Biochemist: Which surface of flagellin does this antibody Fv cover?

Structural biologist: A patch of strands and adjoining loops, mixing aromatic side chains with lysines and an arginine. The structures and the effect of every edit are computational predictions, not measurements.

Biochemist: The flagellin target is: MSGNEQIVNAYFEPADNIPIELDQNKTQDKIKFGVEARICAVSVSHGNNDYVIVSLKKPEDTRPFWKAKFESGLNGQIFIQPIPKNGLTELEVSIEPKEGTQIADSVIVNISYI

The starting Fv is: VH: EVQLQESGAELMKPGASVKISCKATGYVSNYLDMEWIKQRPGHSLEWIGEIWIDVGDAYYNEKVKGKVTFTADASSNTAYMQLSSLTSEDSAVYYCARLYGDTYYWGQGTTLTVSS VL: DIELTQSPATLSVTPGDSVSLSCRASQSVGDDLHWYQQKSHESPRLLIKYADQLESGIPSRFSGSGSGTDFTLSINSVETEDFGVYFCQQDDNGLLTFGGGTKLDIK

I number each chain sequentially and mark binder residues HC (heavy) or LC (light); unmarked residues are the target's. Each candidate is compared with the reference, the best design so far. What does HC Ser29Arg + HC Asp102Ala do?

Structural biologist: It is predicted to be strongly deleterious. HC Ser29 has no stable contact, and arginine only grazes Gln77. In CDR-H3, alanine trades the aspartate's packing against Lys85 for a backbone hydrogen bond to Gln81, while LC Asp91 loses a hydrogen bond to Asn86. Removing an acid beside a lysine may contribute.

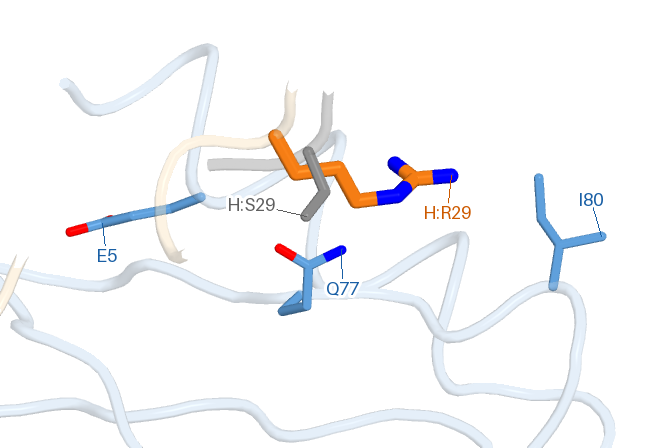
HC Ser29Arg near target Gln77, with the old side chain gray, the new one orange and target residues blue. Each close-up shows one of several predicted models, with close polar atoms joined by dashes; a bond that most other predictions lack is treated as absent in the text.

Biochemist: And HC Tyr100Phe + LC Asp92Lys?

Structural biologist: The pair is predicted to be neutral, so the reference stays. Neither ring at HC 100 engages the target steadily. LC 92 brushes Lys58 and Asn86 with either charge, losing only a faint contact with Asp61, which suggests a peripheral position.

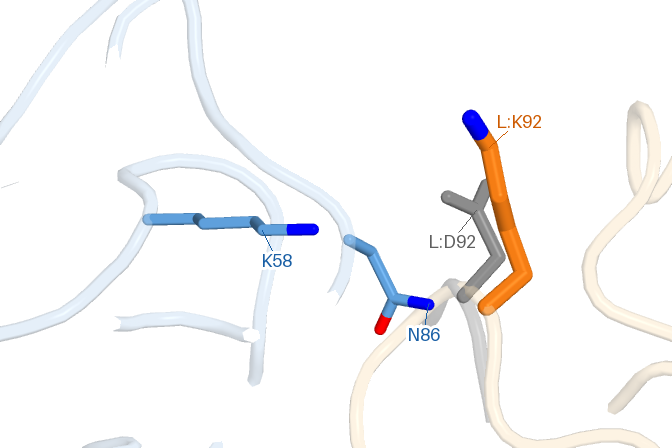
LC Asp92Lys with target Lys58 and Asn86.

Biochemist: What about HC Tyr31Ile + LC Asp32His?

Structural biologist: That is a far poorer predicted binder. In the reference, the CDR-H1 tyrosine lies against Trp66 and Ala68 and hydrogen-bonds to the Lys69 backbone, while LC Asp32 rests on Asn86. The candidate cannot be placed reliably, so its contacts offer no explanation.

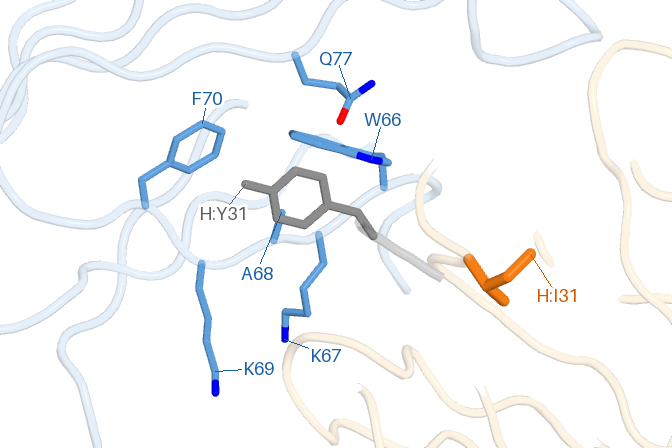
HC Tyr31Ile, laid onto the reference pose, near target Trp66, Ala68 and Lys69.

Biochemist: In CDR-L3, LC Asp91Thr + LC Leu96Asn?

Structural biologist: They are predicted to destabilize the complex. LC Asp91 forms a salt bridge with Lys85 and hydrogen bonds with Asn86; the uncharged threonine keeps neither. LC 96 skims Arg63 either way. LC Asp31 gains a hydrogen bond to Asn86, but other contacts with that loop disappear, so LC Asp91 may anchor it.

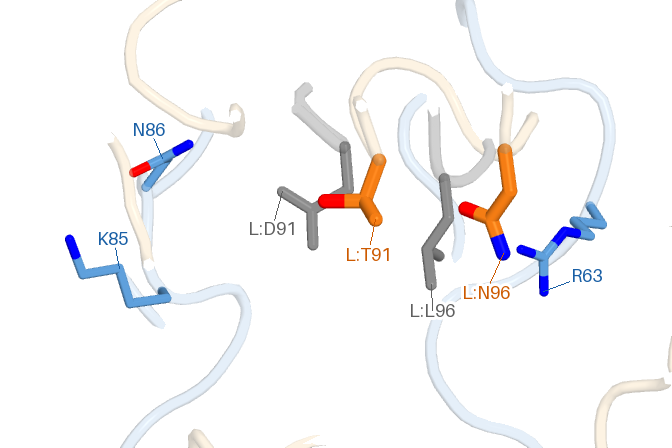
LC Asp91Thr + LC Leu96Asn with target Arg63, Lys85 and Asn86.

Biochemist: In CDR-H2, HC Asp54Ser + HC Tyr59Phe?

Structural biologist: These are predicted to be highly deleterious. HC Asp54 hydrogen-bonds to Lys69 through its backbone, while HC Tyr59 sits against Arg63 and Pro64 and hydrogen-bonds to Lys67. Phenylalanine lacks the hydroxyl for that bond, a plausible cost, but no dependable pose emerges to confirm it.

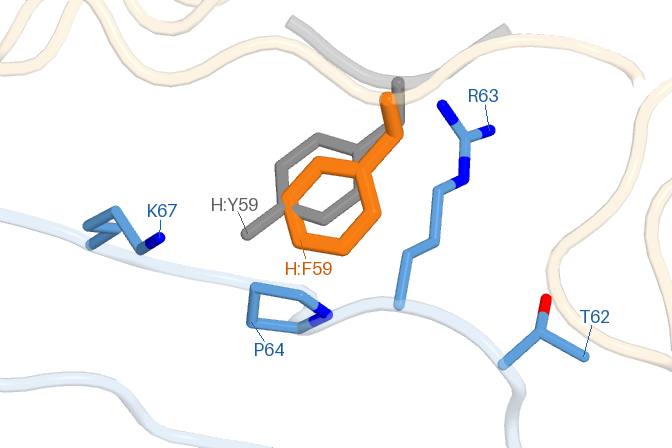
HC Tyr59Phe with target Arg63, Pro64 and Lys67.

Biochemist: How does HC Ser29Tyr + LC His34Arg fare?

Structural biologist: It is predicted to destabilize the complex severely. The tyrosine only brushes Gln77 and Ile78, and the arginine loses the histidine's hydrogen bond to Lys85. HC Asn30 gains Phe79, but HC Val55 leaves Ala68, and HC Leu99 and HC Asp102 leave Lys85. A long cation may crowd or repel that lysine.

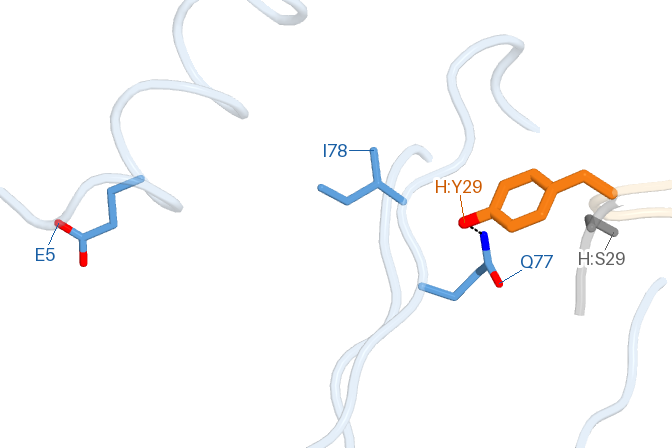
HC Ser29Tyr near target Gln77 and Ile78.

Biochemist: Take HC Tyr31Trp + LC Asp92Gln.

Structural biologist: That is predicted to be neutral. Tryptophan keeps Trp66 and reaches Gln77 and Phe79, but gives up Ala68 and the Lys69 hydrogen bond, perhaps an even trade. The glutamine stays marginal, near Lys58 and Asn86.

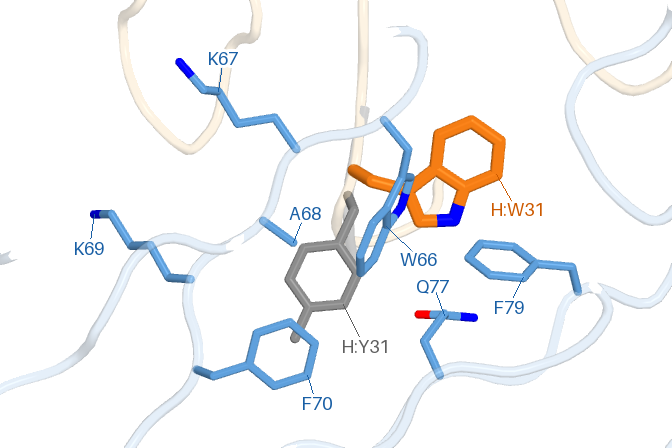
HC Tyr31Trp with target Trp66, Gln77 and Phe79.

Biochemist: And HC Tyr59Trp + HC Asp102Trp?

Structural biologist: A much poorer predicted binder results. Bulky indoles replace the tyrosine bonded to Lys67 and the aspartate beside Lys85. They may not fit, though the pose is too uncertain to tell.

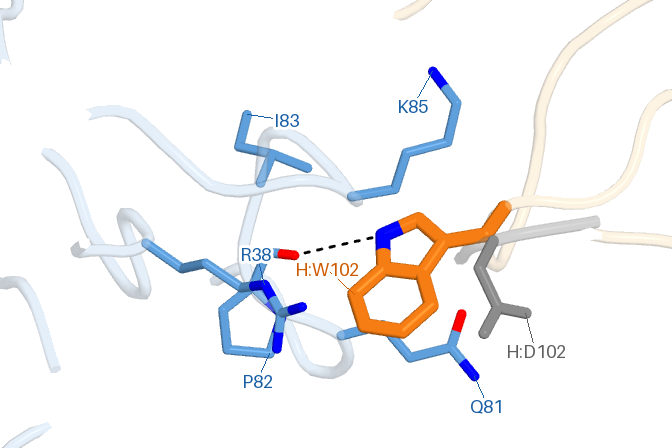
HC Asp102Trp near target Gln81 and Lys85.

Biochemist: What happens with HC Asp57Arg + HC Tyr100Arg?

Structural biologist: The pair is predicted to be strongly deleterious. HC Asp57 pairs with Lys67 while lying near Glu96; arginine reverses this, pairing with Glu96 but facing the lysine's charge. HC Arg100 gains a hydrogen bond to the Pro64 backbone yet approaches Arg63, and several contacts with Lys85 and Asn86 go. Repulsion probably outweighs the new bonds.

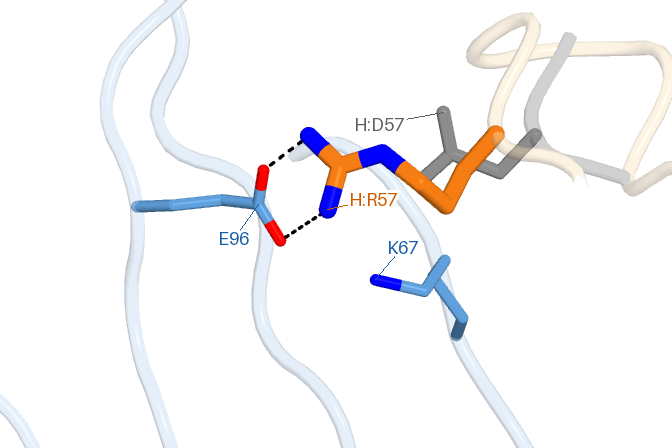
HC Asp57Arg with target Lys67 and Glu96.

Biochemist: How about HC Asp54Phe + LC His34Thr?

Structural biologist: This is predicted to be beneficial, and becomes the reference. Phenylalanine retains the Lys69 hydrogen bond, which needs only the backbone. Threonine drops the histidine's bond to Lys85, and HC Tyr31 gains packing against Phe79. These contacts don't clearly explain the gain, but the histidine's bond appears dispensable.

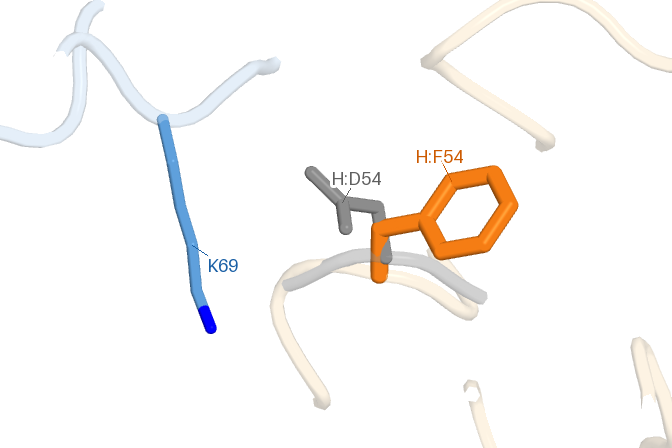
HC Asp54Phe with target Lys69.

Biochemist: From there, HC Tyr59Lys + HC Tyr100Leu?

Structural biologist: That is a far poorer predicted binder, without a trustworthy pose. HC Tyr100 has no steady contact to lose, so suspicion falls on HC 59, where a cation replaces the ring near Arg63 and Lys67.

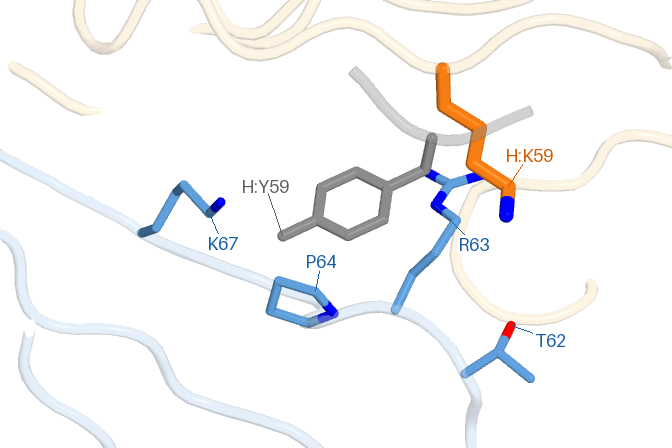
HC Tyr59Lys with target Arg63, Pro64 and Lys67.

Biochemist: In CDR-H1, HC Ser29Gln + HC Tyr31Asp?

Structural biologist: Together they are predicted to stabilize the complex, and both carry forward. Glutamine hydrogen-bonds to Gln77, which serine doesn't engage. Aspartate gives up the tyrosine's packing on Gln77 and Phe79 but stays against Trp66 and hydrogen-bonds to it. HC Asn30 now bonds to Lys69 instead of HC Phe54, HC Tyr100 meets Ile80, and HC Asp102 shifts from Lys85 to Gln81. Well-matched polar partners may compensate for HC Glu35 losing a salt bridge with Arg63.

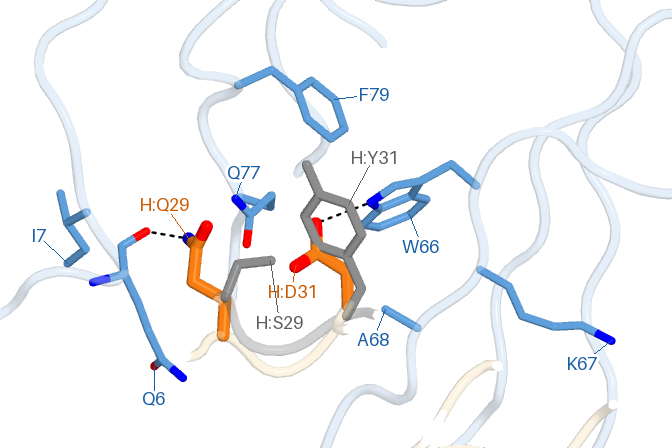
HC Ser29Gln + HC Tyr31Asp with target Trp66, Gln77 and Phe79.

Biochemist: And HC Val55Asp + HC Tyr59Arg?

Structural biologist: They are predicted to be very deleterious. Aspartate gains a salt bridge with Lys67 but loses valine's packing on Ile53, Lys67 and Ala68, which HC Phe54 takes up. Arginine loses the tyrosine's Pro64 and Lys67 contacts and puts positive charge against Arg63. HC Trp47 also leaves Arg63, and HC Trp52 leaves Phe65. One salt bridge seemingly cannot repay all that.

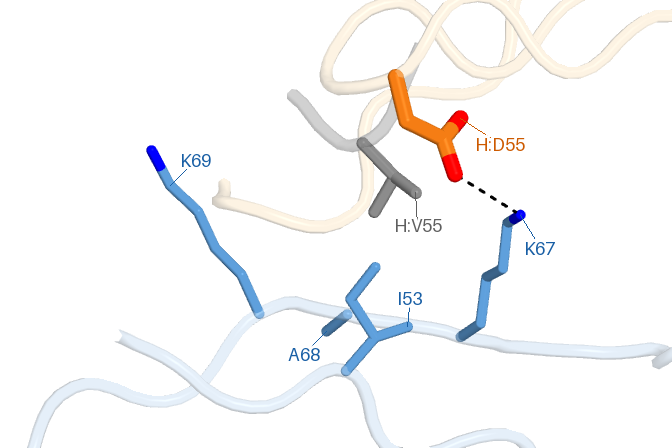
HC Val55Asp with target Ile53, Lys67 and Ala68.

Biochemist: What of HC Gln29His + HC Trp52Gly?

Structural biologist: The edits are predicted to destabilize the complex greatly. Histidine loses the hydrogen bond to Gln77. Glycine has no side chain to replace the indole spanning Phe65, Trp66 and Lys67, and neighbouring HC Val55 and HC Asp57 lose packing too. The tryptophan probably supports the whole loop's fit.

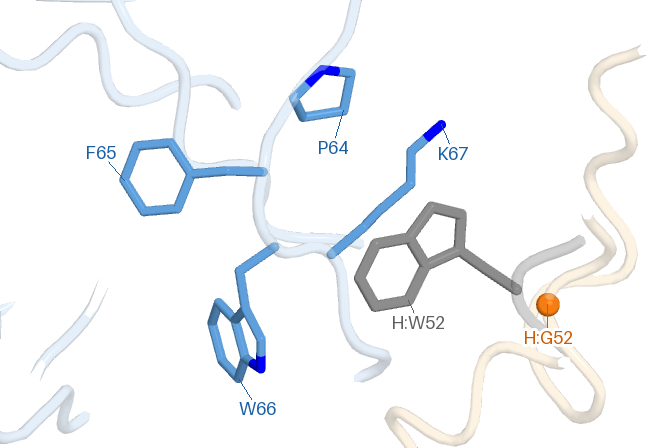
HC Trp52Gly with target Phe65, Trp66 and Lys67.

Biochemist: And LC Asp31Asn + LC Leu95Arg?

Structural biologist: This is a better predicted binder and becomes the reference. LC 31 has no stable contact before or after, and LC 95 only grazes Arg63 either way. LC Asp91 gains a backbone hydrogen bond to Asn86, so any benefit seems indirect.

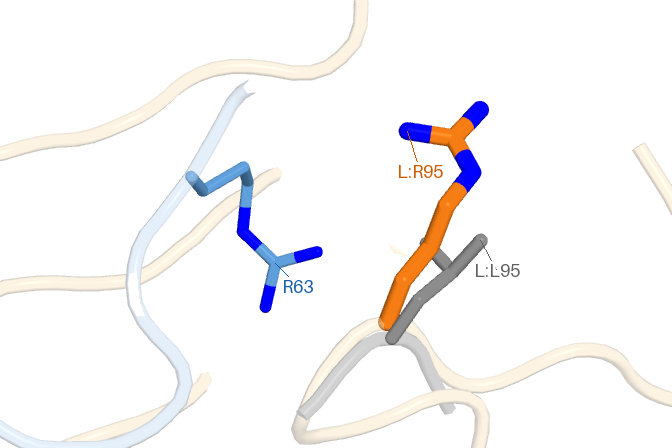
LC Leu95Arg with target Arg63.

Biochemist: Which design is best overall?

Structural biologist: That last one, a far better predicted binder than the start, with a confidently modelled interface. It carries HC Ser29Gln + HC Tyr31Asp + HC Asp54Phe + LC Asp31Asn + LC His34Thr + LC Leu95Arg.

Its sequence is: VH: EVQLQESGAELMKPGASVKISCKATGYVQNDLDMEWIKQRPGHSLEWIGEIWIFVGDAYYNEKVKGKVTFTADASSNTAYMQLSSLTSEDSAVYYCARLYGDTYYWGQGTTLTVSS VL: DIELTQSPATLSVTPGDSVSLSCRASQSVGNDLTWYQQKSHESPRLLIKYADQLESGIPSRFSGSGSGTDFTLSINSVETEDFGVYFCQQDDNGRLTFGGGTKLDIK

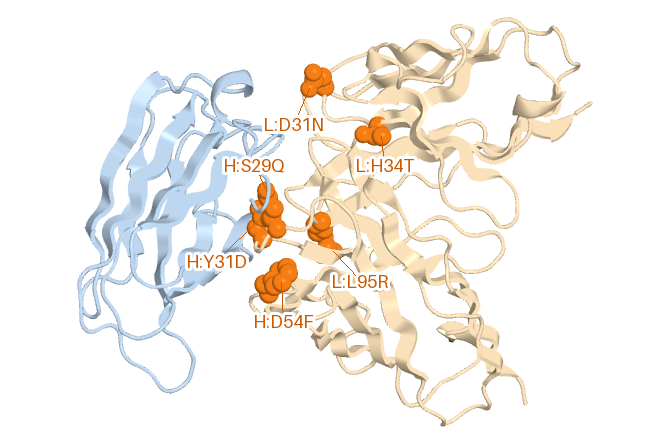
The final complex, with the target pale blue, the binder pale orange and side chains differing from the start as orange spheres.

Biochemist: So what does this target want?

Structural biologist: Edits came in pairs, so individual roles are inferred. The predictions favor aromatic and hydrophobic packing from Arg63 to Ala68: HC Trp47, HC Trp52, HC Val55 and especially HC Tyr59, whose every replacement accompanies a large loss. They favor acids near the target's cations: HC Glu50 at Arg63, HC Asp57 at Lys67, and LC Asp32 and LC Asp91 at Lys85, with HC Asp102 retained nearby. CDR-H1 suits polar partners, glutamine at HC 29 and aspartate at HC 31, while LC 92 is tolerant. They disfavor stripping away that central packing or pressing positive charge directly against Arg63, Lys67 or Lys85.